Designing a nanobody against a KTSC domain-containing protein

Target, a KTSC domain-containing protein from Sphingomonadaceae: MFDITSQAAIDTTAVHLKGRDGEFLYTTDGKPVQIVIYGPSSKQFSVIEARQTNRVLKRMNDNDGKHTAVAPEQRAAEQAEDLAELTVSFENLAYPPAGTLKGKELFQALYADSTLGFIPPQIIKAMKDWGNFKPGSTGN

Starting nanobody, numbered sequentially along the chain: QVQLQESGGGLVQPGGSLRLSCAASGDIFNIIIAGWYRQSPGKQRELVATIFNNGFTLHVYSVKGRFTISRENAKNAWYLQMNSLKPEDTGVYYCHALAIFEPSSWGQGTQVTVSS

Here is the predicted structure of the unmutated complex.
Amino acid sequence: MFDITSQAAIDTTAVHLKGRDGEFLYTTDGKPVQIVIYGPSSKQFSVIEARQTNRVLKRMNDNDGKHTAVAPEQRAAEQAEDLAELTVSFENLAYPPAGTLKGKELFQALYADSTLGFIPPQIIKAMKDWGNFKPGSTGN
Amino acid sequence: QVQLQESGGGLVQPGGSLRLSCAASGDIFNIIIAGWYRQSPGKQRELVATIFNNGFTLHVYSVKGRFTISRENAKNAWYLQMNSLKPEDTGVYYCHALAIFEPSSWGQGTQVTVSS
């Protein structure tokens, strides 16, 4: 008899970021550069699922039920907004271009920066993988 | 990525019925929207019906009462039951999926021809 509750997921995990060369990022004193995110079992994730569904419904309604292509810029902006809502914190990670922005505004600014376009795919891949959300997990 | 494969198209007389099937494979765990579109020659691809994760369905006015979308989660498949077919339903039917944070995925299309 296998107790299925041994497989229960937790809501958050830390993602150890890789740089543009594919190597893990560290501070000069050796701390991992991380983004902490909500995973698929979280309420926050279900809210974002609903939001992405509602955008499709709205576009269909606004275009008389016809397929609506989303411009790349609009897709990127919506992605940045959604990822910001799914971000708990930046750890050992600075983003000076955001100036004094904090919280979701800071997160959204980073995710919307096209020169850091290698970051959103890492976050998306990690948040879709249930295996990253194990009890006691601290990321990769 | 989600891969989609349609089946069930064909030639049918007006008033007849067809059942289209869409099988999904690949990264299927995060599909939030599943549906069917159609395209007649010279026209844009247009929505026919959509089914959402919560089971809610949407059918365009021209097919309400005649077409029914359904989803079978155990098989990662969804279906379009098409009854009372009319010549204007003729076209290539595409299954559609949207996974969270992904662009839309489309099948290759299956031809439906309604002619006397």
């Amino acid at each position: 008899m296998f107790d299925i509750t041994s497989q229960a997921a937790i809501d958050t995990t830390a993602v150890h970021l890789k740089g543009r060369d594919g190597e893990f990022l560290y501070t000069t004193d050796g701390k991992p550069v991380q983004i902490v995110i909500y995973g698929p079992s979280s309420k926050q994730f279900s809210v974002i699922e609903a939001r992405q569904t509602n955008r499709v419904l709205k576009r269909m309604n606004d275009n008389d039920g016809k397929h609506t292509a989303v411009a790349p810029e609009q897709r990127a902006a919506e992605q940045a907004e959604d990822l910001a809502e799914l971000t708990v914190s930046f750890e050992n990670l600075a983003y000076p271009p955001a100036g004094t922005l904090k919280g979701k505004e800071l997160f959204q600014a980073l995710y919307a920066d096209s020169t850091l376009g290698f970051i959103p795919p890492q976050i998306i891949k990690a948040m879709k993988d249930w295996g990253n959300f194990k009890p006691g997990s601290t990321g990769n | 990525q989600v891969q989609l494969q349609e089946s069930g198209g064909g030639l049918v007389q007006p008033g007849g019925s067809l059942r289209l099937s869409c099988a999904a494979s690949g990264d299927i765990f995060n599909i939030i929207i599943a549906g069917w579109y159609r395209q007649s020659p010279g026209k844009q691809r247009e929505l026919v019906a959509t089914i959402f994760n919560n089971g809610f369905t949407l059918h365009v006015y021209s097919v309400k009462g005649r077409f029914t979308i359904s989803r079978e989660n155990a098989k990662n498949a969804w279906y379009l039951q098409m009854n009372s077919l009319k010549p204007e339903d003729t076209g290539v039917y595409y299954c559609h999926a949207l996974a969270i944070f992904e662009p839309s995925s489309w099948g290759q299309g299956t031809q439906v021809t309604v002619s006397s």

All structures and binding outcomes here are computed predictions, and none has been measured in an assay.

Is p.Ile100His + p.Phe101Leu expected to increase the binder's affinity for the target? Prediction: No; a large decrease is expected. In the starting CDR3 loop, Ile100 rests against target Phe45 and Glu49, while Phe101 fills a mostly hydrophobic pocket formed by target Ile48, Asp82, Leu83, Leu86, Ile124 and Met127. The variant has no reliable pose, and either mutation could be responsible.

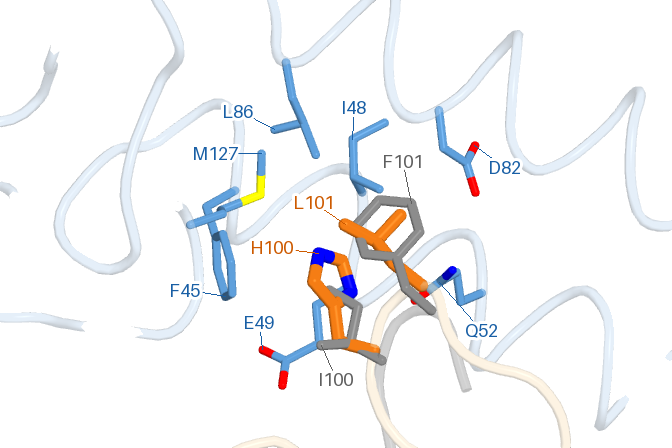
Close-up of p.Ile100His + p.Phe101Leu near target Phe45, Ile48, Glu49 and Met127, with old side chains gray, new ones orange and target residues blue. Each close-up shows one of several predicted models, with close polar atoms joined by dashes; the description keeps to bonds found in a majority of the models.

True or false: p.Phe101Tyr would boost affinity. Prediction: False; affinity goes down. Tyrosine hydrogen-bonds to target Asp82 but leaves Ile48, Leu83, Leu86 and Met127. The binder shifts, and its Leu47 loses a backbone hydrogen bond to target Gly65. The added hydroxyl probably draws the ring away from the oily lining.

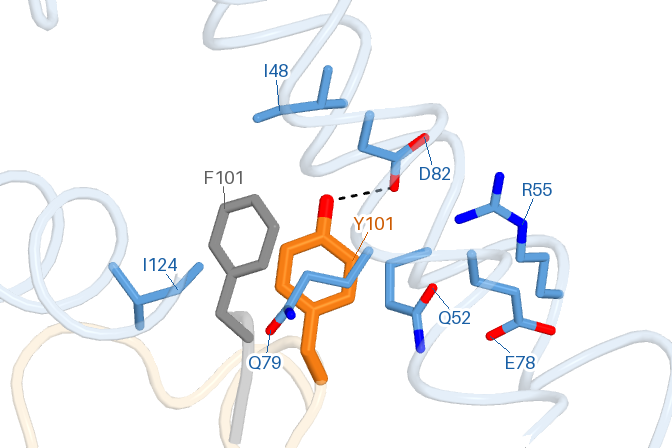
p.Phe101Tyr with target Ile48, Gln52, Gln79, Asp82 and Ile124.

Is the p.Ile32Leu version a better binder than the parent sequence? Prediction: Yes, it is the better binder, and it becomes the parent sequence. This CDR1 residue keeps target Glu49 and releases Gln52. Binder Asn30 moves from target Lys128 to Phe45, and binder Leu98 meets target Val56. Leucine's different branching may let its neighbours settle more comfortably.

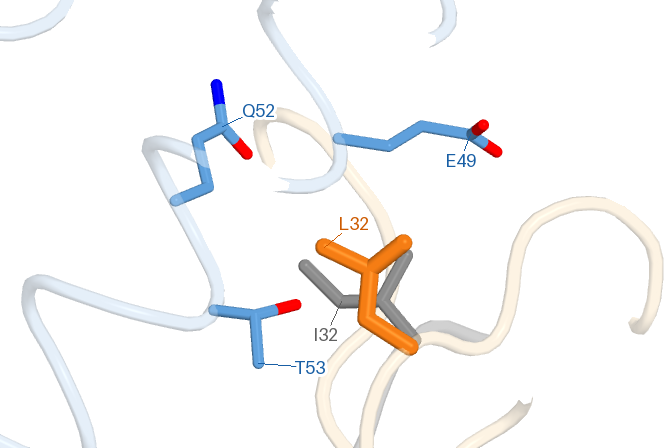
p.Ile32Leu with target Glu49, Gln52 and Thr53.

What does p.Ile100Tyr do to binding in the next round? Prediction: It weakens binding sharply. Isoleucine fits against target Phe45, Glu49 and Lys128, with a backbone hydrogen bond to Lys128. Tyrosine yields no dependable pose, perhaps because its ring is too bulky here.

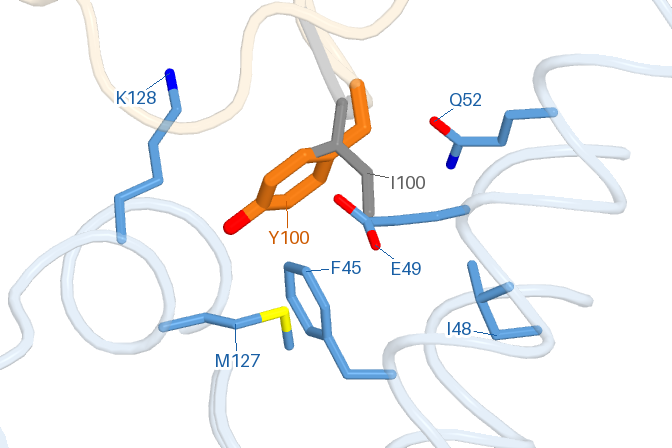
p.Ile100Tyr with target Phe45, Glu49 and Lys128.

Is p.Asn30Ser + p.Leu32Ala expected to increase affinity? Prediction: No; a large decrease is expected. Binder Asn30 and Leu32 lie against target Phe45 and Glu49 respectively, whereas their shorter replacements only graze the surface. Binder Asp27 also loses its salt bridge to target Lys128. Together, the mutations seem to leave CDR1 too little reach.

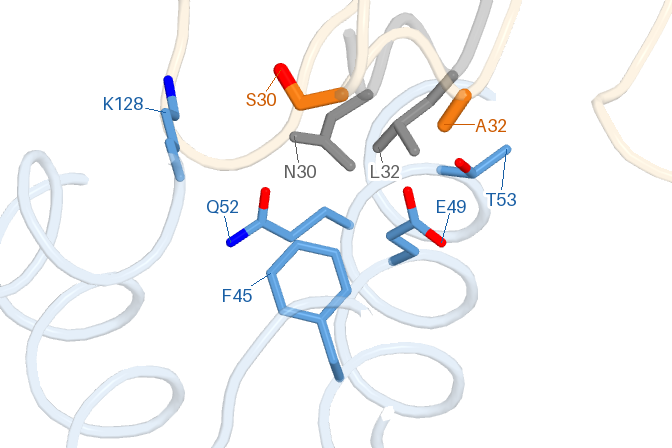
p.Asn30Ser + p.Leu32Ala with target Phe45, Glu49, Thr53 and Lys128.

True or false: p.Leu98Ala + p.Phe101Ile would boost affinity. Prediction: False; affinity falls steeply. The pair shrinks both the side chain covering target Val56 and the one filling the pocket, and no trustworthy pose emerges. Lost hydrophobic packing is a plausible cause, though the two effects cannot be separated.

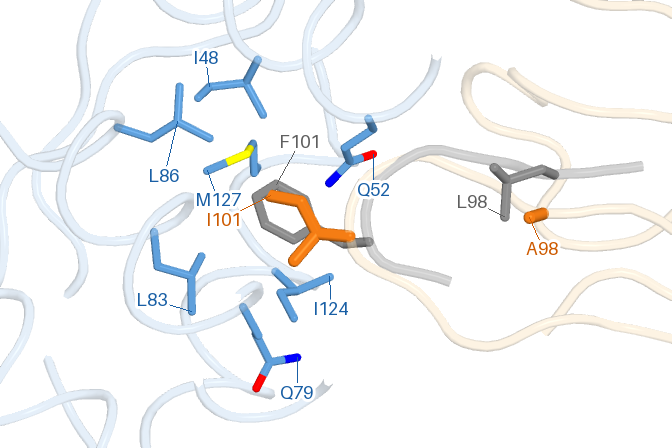
p.Leu98Ala + p.Phe101Ile with target Ile48, Gln52, Leu86 and Met127.

Does p.Phe52Met + p.Phe101Tyr make a better binder than the parent sequence? Prediction: No, a much poorer one. In CDR2, methionine retains phenylalanine's contacts with target Thr53 and Leu57. Binder Tyr101 again bonds to target Asp82, this time abandoning all its hydrophobic partners. That echoes tyrosine's earlier result, but methionine may contribute too.

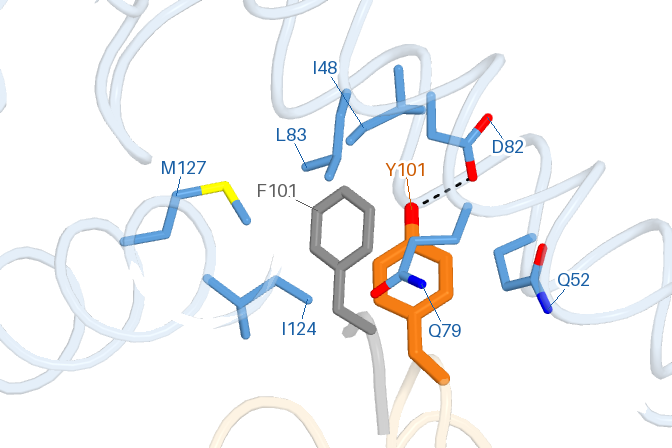
The p.Phe101Tyr mutation with target Gln52, Gln79, Asp82 and Ile124.

What does p.Asn54Lys + p.Leu98Lys do to binding? Prediction: It strengthens binding, and both mutations are carried forward. Binder Lys98 still covers target Val56 and adds a hydrogen bond to Gln52, a pairing suited to lysine's hydrocarbon stem and charged tip. Binder Phe29 gains target Phe45, and binder Asn30 bonds to target Glu49, although binder Ile100 loses its backbone bond to target Lys128. Binder position 54 makes no lasting contact before or after, so Lys98 is the likelier contributor, though it is not tested alone.

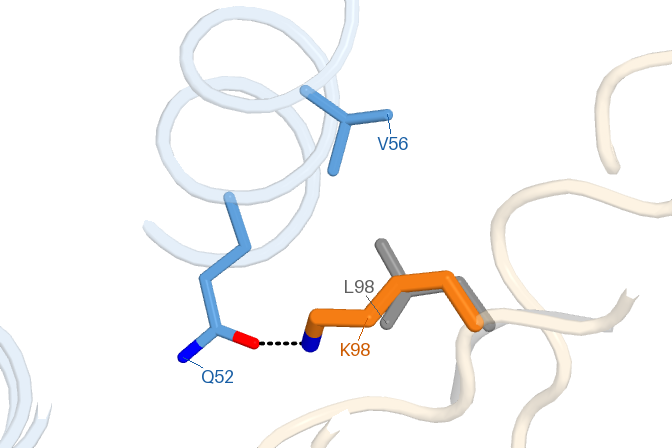
The p.Leu98Lys mutation with target Gln52 and Val56.

Is p.Phe52Thr + p.Leu58Met expected to increase affinity? Prediction: Yes, an increase is expected, and both join the parent sequence. Threonine merely brushes target Thr53, and methionine loses leucine's faint contact with target Leu57, so their own contacts do not explain the gain. Removing the ring may let neighbours approach: binder Ile33 now reaches target Leu57, and binder Thr50 reaches target Met60.

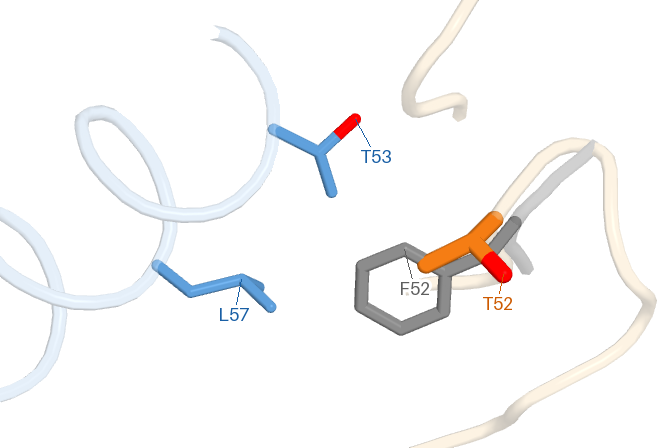
The p.Phe52Thr mutation with target Thr53 and Leu57.

True or false: p.Asn53Ser would boost affinity. Prediction: False; affinity stays about level, and the parent sequence stands. This CDR2 asparagine only skims target Glu49, and serine has no persistent partner, so little seems to be at stake.

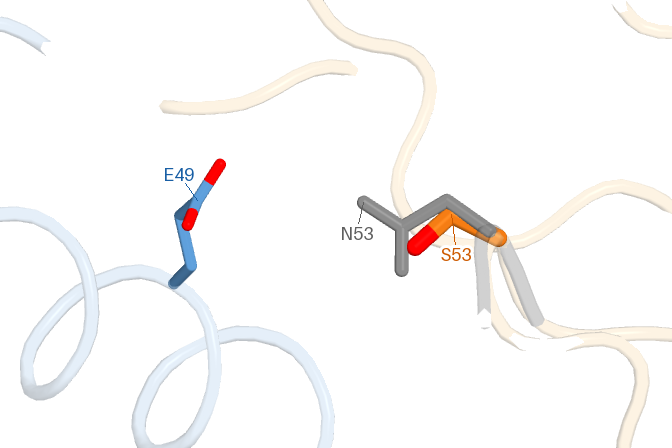
p.Asn53Ser with target Glu49.

Is the p.Asn30Arg version a better binder than the parent sequence? Prediction: No, they are on par, so asparagine stays. Arginine replaces a hydrogen bond to target Glu49 with packing and a salt bridge, and binder Asp27 pairs with target Lys128. The cost of taking charged groups out of water may offset these attractions.

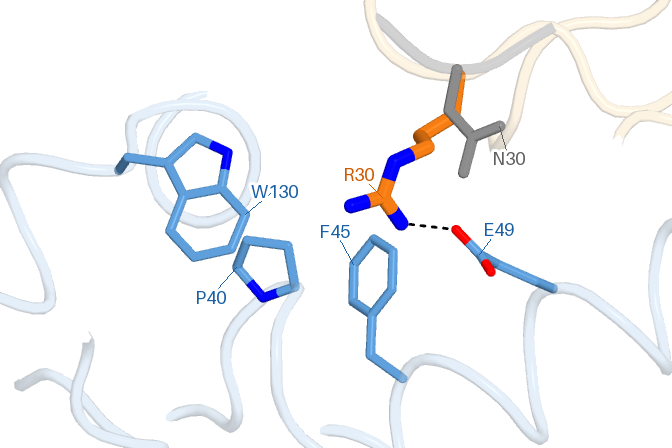
p.Asn30Arg with target Pro40, Phe45, Glu49 and Trp130.

What does p.Ile100Thr do to binding? Prediction: It strengthens binding, and threonine is kept. Branched like isoleucine, it preserves the packing against target Phe45 and Glu49. It also adds a hydrogen bond to Glu49, and the backbone bond to target Lys128 returns. A compact side chain with a hydroxyl appears to suit this partly oily, partly charged spot.

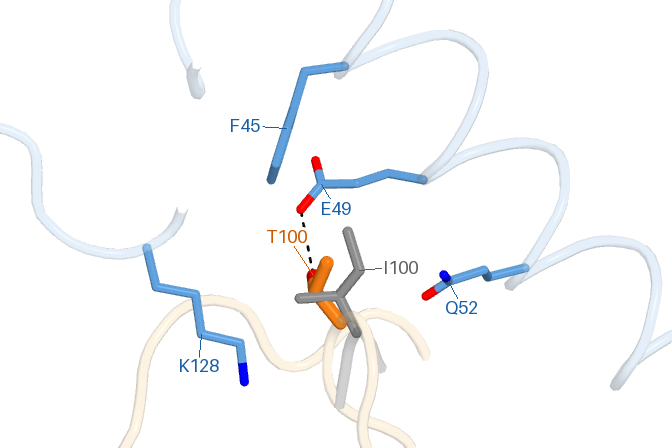
p.Ile100Thr with target Phe45, Glu49, Gln52 and Lys128.

Is p.Leu32Met expected to increase affinity? Prediction: No; a decrease is expected. Methionine keeps target Glu49 and adds Gln52, but binder Thr100 loses its packing against target Phe45 and Glu49, and binder Phe29 leaves target Pro40. The longer side chain may unsettle its neighbours.

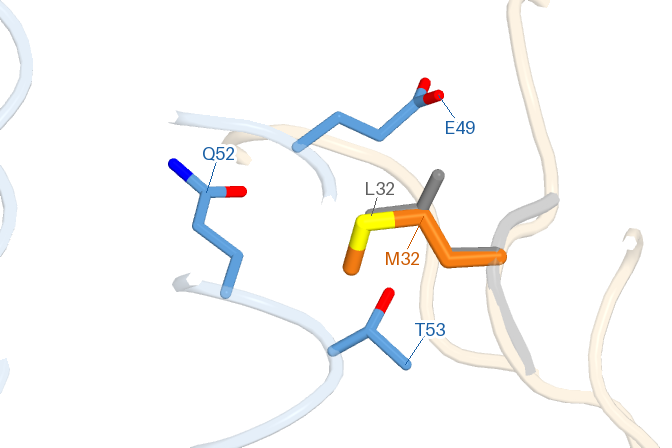
p.Leu32Met with target Glu49, Gln52 and Thr53.

True or false: p.Ile33Phe would boost affinity. Prediction: False; affinity drops sharply. This CDR1 position keeps target Thr53, Val56 and Leu57 and gains Met60. However, binder Thr100 loses its packing against target Phe45 and Glu49, along with its hydrogen bond to Glu49. The ring may act as a wedge, making room for itself at CDR3's expense.

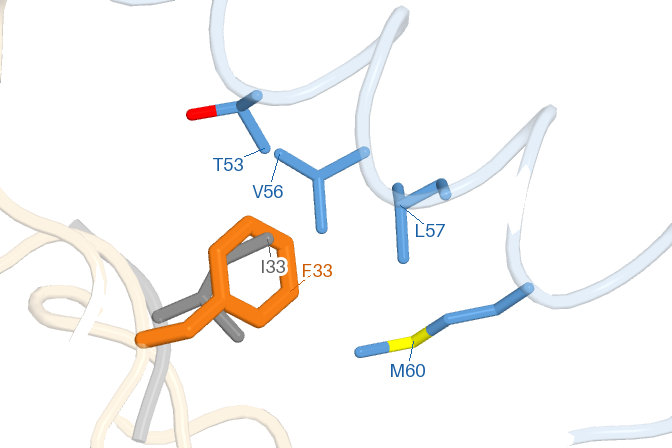
p.Ile33Phe with target Thr53, Val56, Leu57 and Met60.

Does p.Phe29Asn + p.Phe101Met make a better binder than the parent sequence? Prediction: No, a far poorer one. Asparagine gives up the CDR1 ring's contacts with target Pro40, Phe45 and Lys128. In the pocket, methionine holds target Leu86, Ile124 and Met127 but misses Ile48, Asp82 and Leu83. Either loss of aromatic packing could matter.

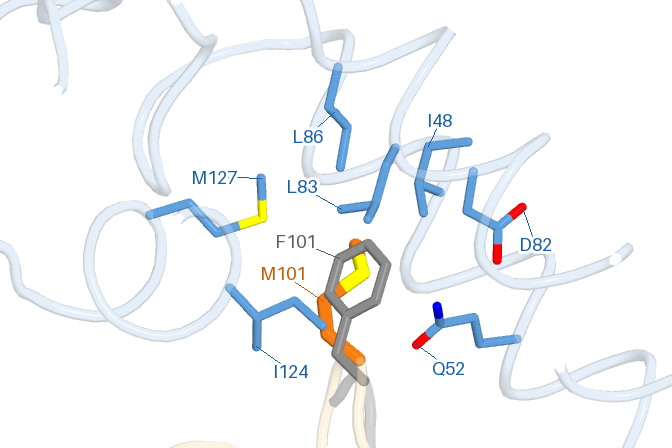
The p.Phe101Met mutation with target Ile48, Leu83, Leu86, Ile124 and Met127.

What does p.Thr100Lys + p.Phe101Ile do to binding? Prediction: It weakens binding greatly. Lysine might in principle pair with target Glu49, but it replaces a well-fitted threonine near the positive target Lys128, while isoleucine offers less to fill the pocket. The modelled pose is too uncertain to apportion blame.

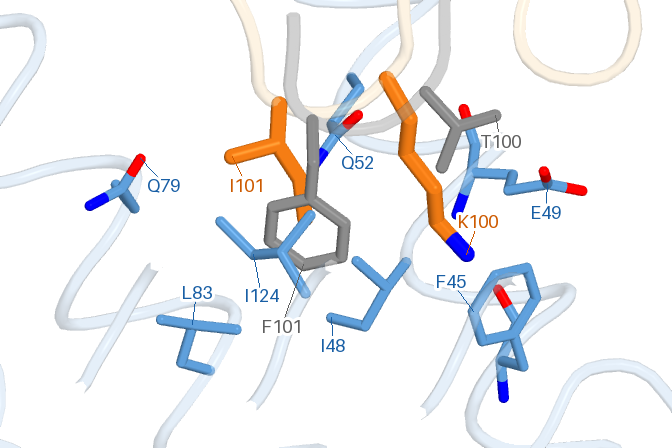
p.Thr100Lys + p.Phe101Ile laid onto the parent sequence's pose, with target Phe45, Ile48, Glu49 and Ile124.

Is p.Phe101Val expected to increase affinity? Prediction: No; a large decrease is expected. Valine keeps the backbone hydrogen bond to target Gln52 but reaches only Ile124 and Met127 in the pocket, and binder Thr100 loses its backbone bond to target Lys128. As a lone mutation, it suggests that hydrophobic character is not enough without the size to fill the space.

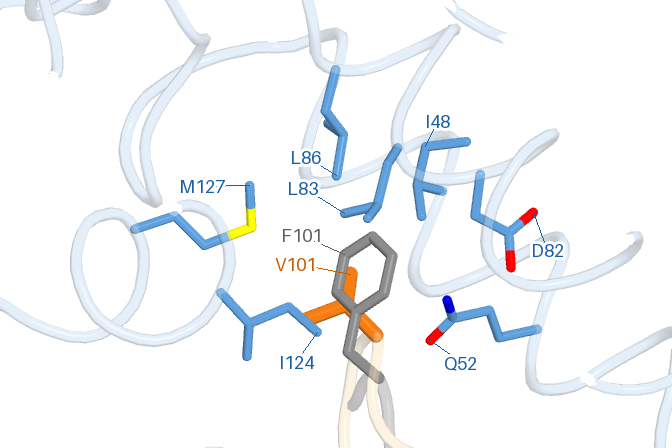
p.Phe101Val with target Ile48, Gln52, Leu86, Ile124 and Met127.

The best design carries p.Ile32Leu + p.Phe52Thr + p.Asn54Lys + p.Leu58Met + p.Leu98Lys + p.Ile100Thr. It is predicted to bind far better than the starting nanobody, with a confidently modelled interface.

Final sequence: QVQLQESGGGLVQPGGSLRLSCAASGDIFNILIAGWYRQSPGKQRELVATITNKGFTMHVYSVKGRFTISRENAKNAWYLQMNSLKPEDTGVYYCHAKATFEPSSWGQGTQVTVSS

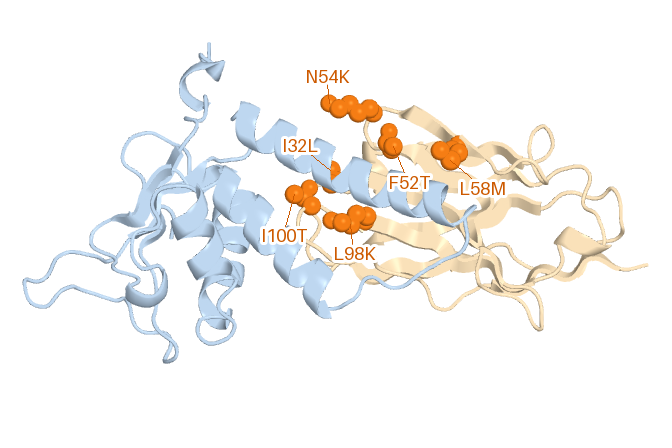
The whole final complex, with the target pale blue, the binder pale orange and side chains that differ from the start as orange spheres.

What does this target want from a binder? The predictions favor phenylalanine at binder position 101, filling the pocket between the target's helices; every variant with a smaller or more polar residue there fares worse. Beside it, they favor compact threonine at 100, bonded to target Glu49, and a lysine at 98 that spans target Val56 and Gln52. In CDR1, they favor leucine at 32 and isoleucine at 33, with Phe29 retained against target Phe45 and either asparagine or arginine at 30 facing target Glu49. Binder position 52 needs no ring, and 53 tolerates serine.

The final model also relies on contacts at positions never mutated: binder Glu102 forms a salt bridge with target Lys128, and framework residues Tyr37, Arg45, Leu47 and Trp106 hold the target loop around Gly65 and His67. The predictions argue against aromatic bulk at binder positions 33 and 100, against shortening 30 and 32 together, and against gaining a contact at the cost of the packing around 100 and 101.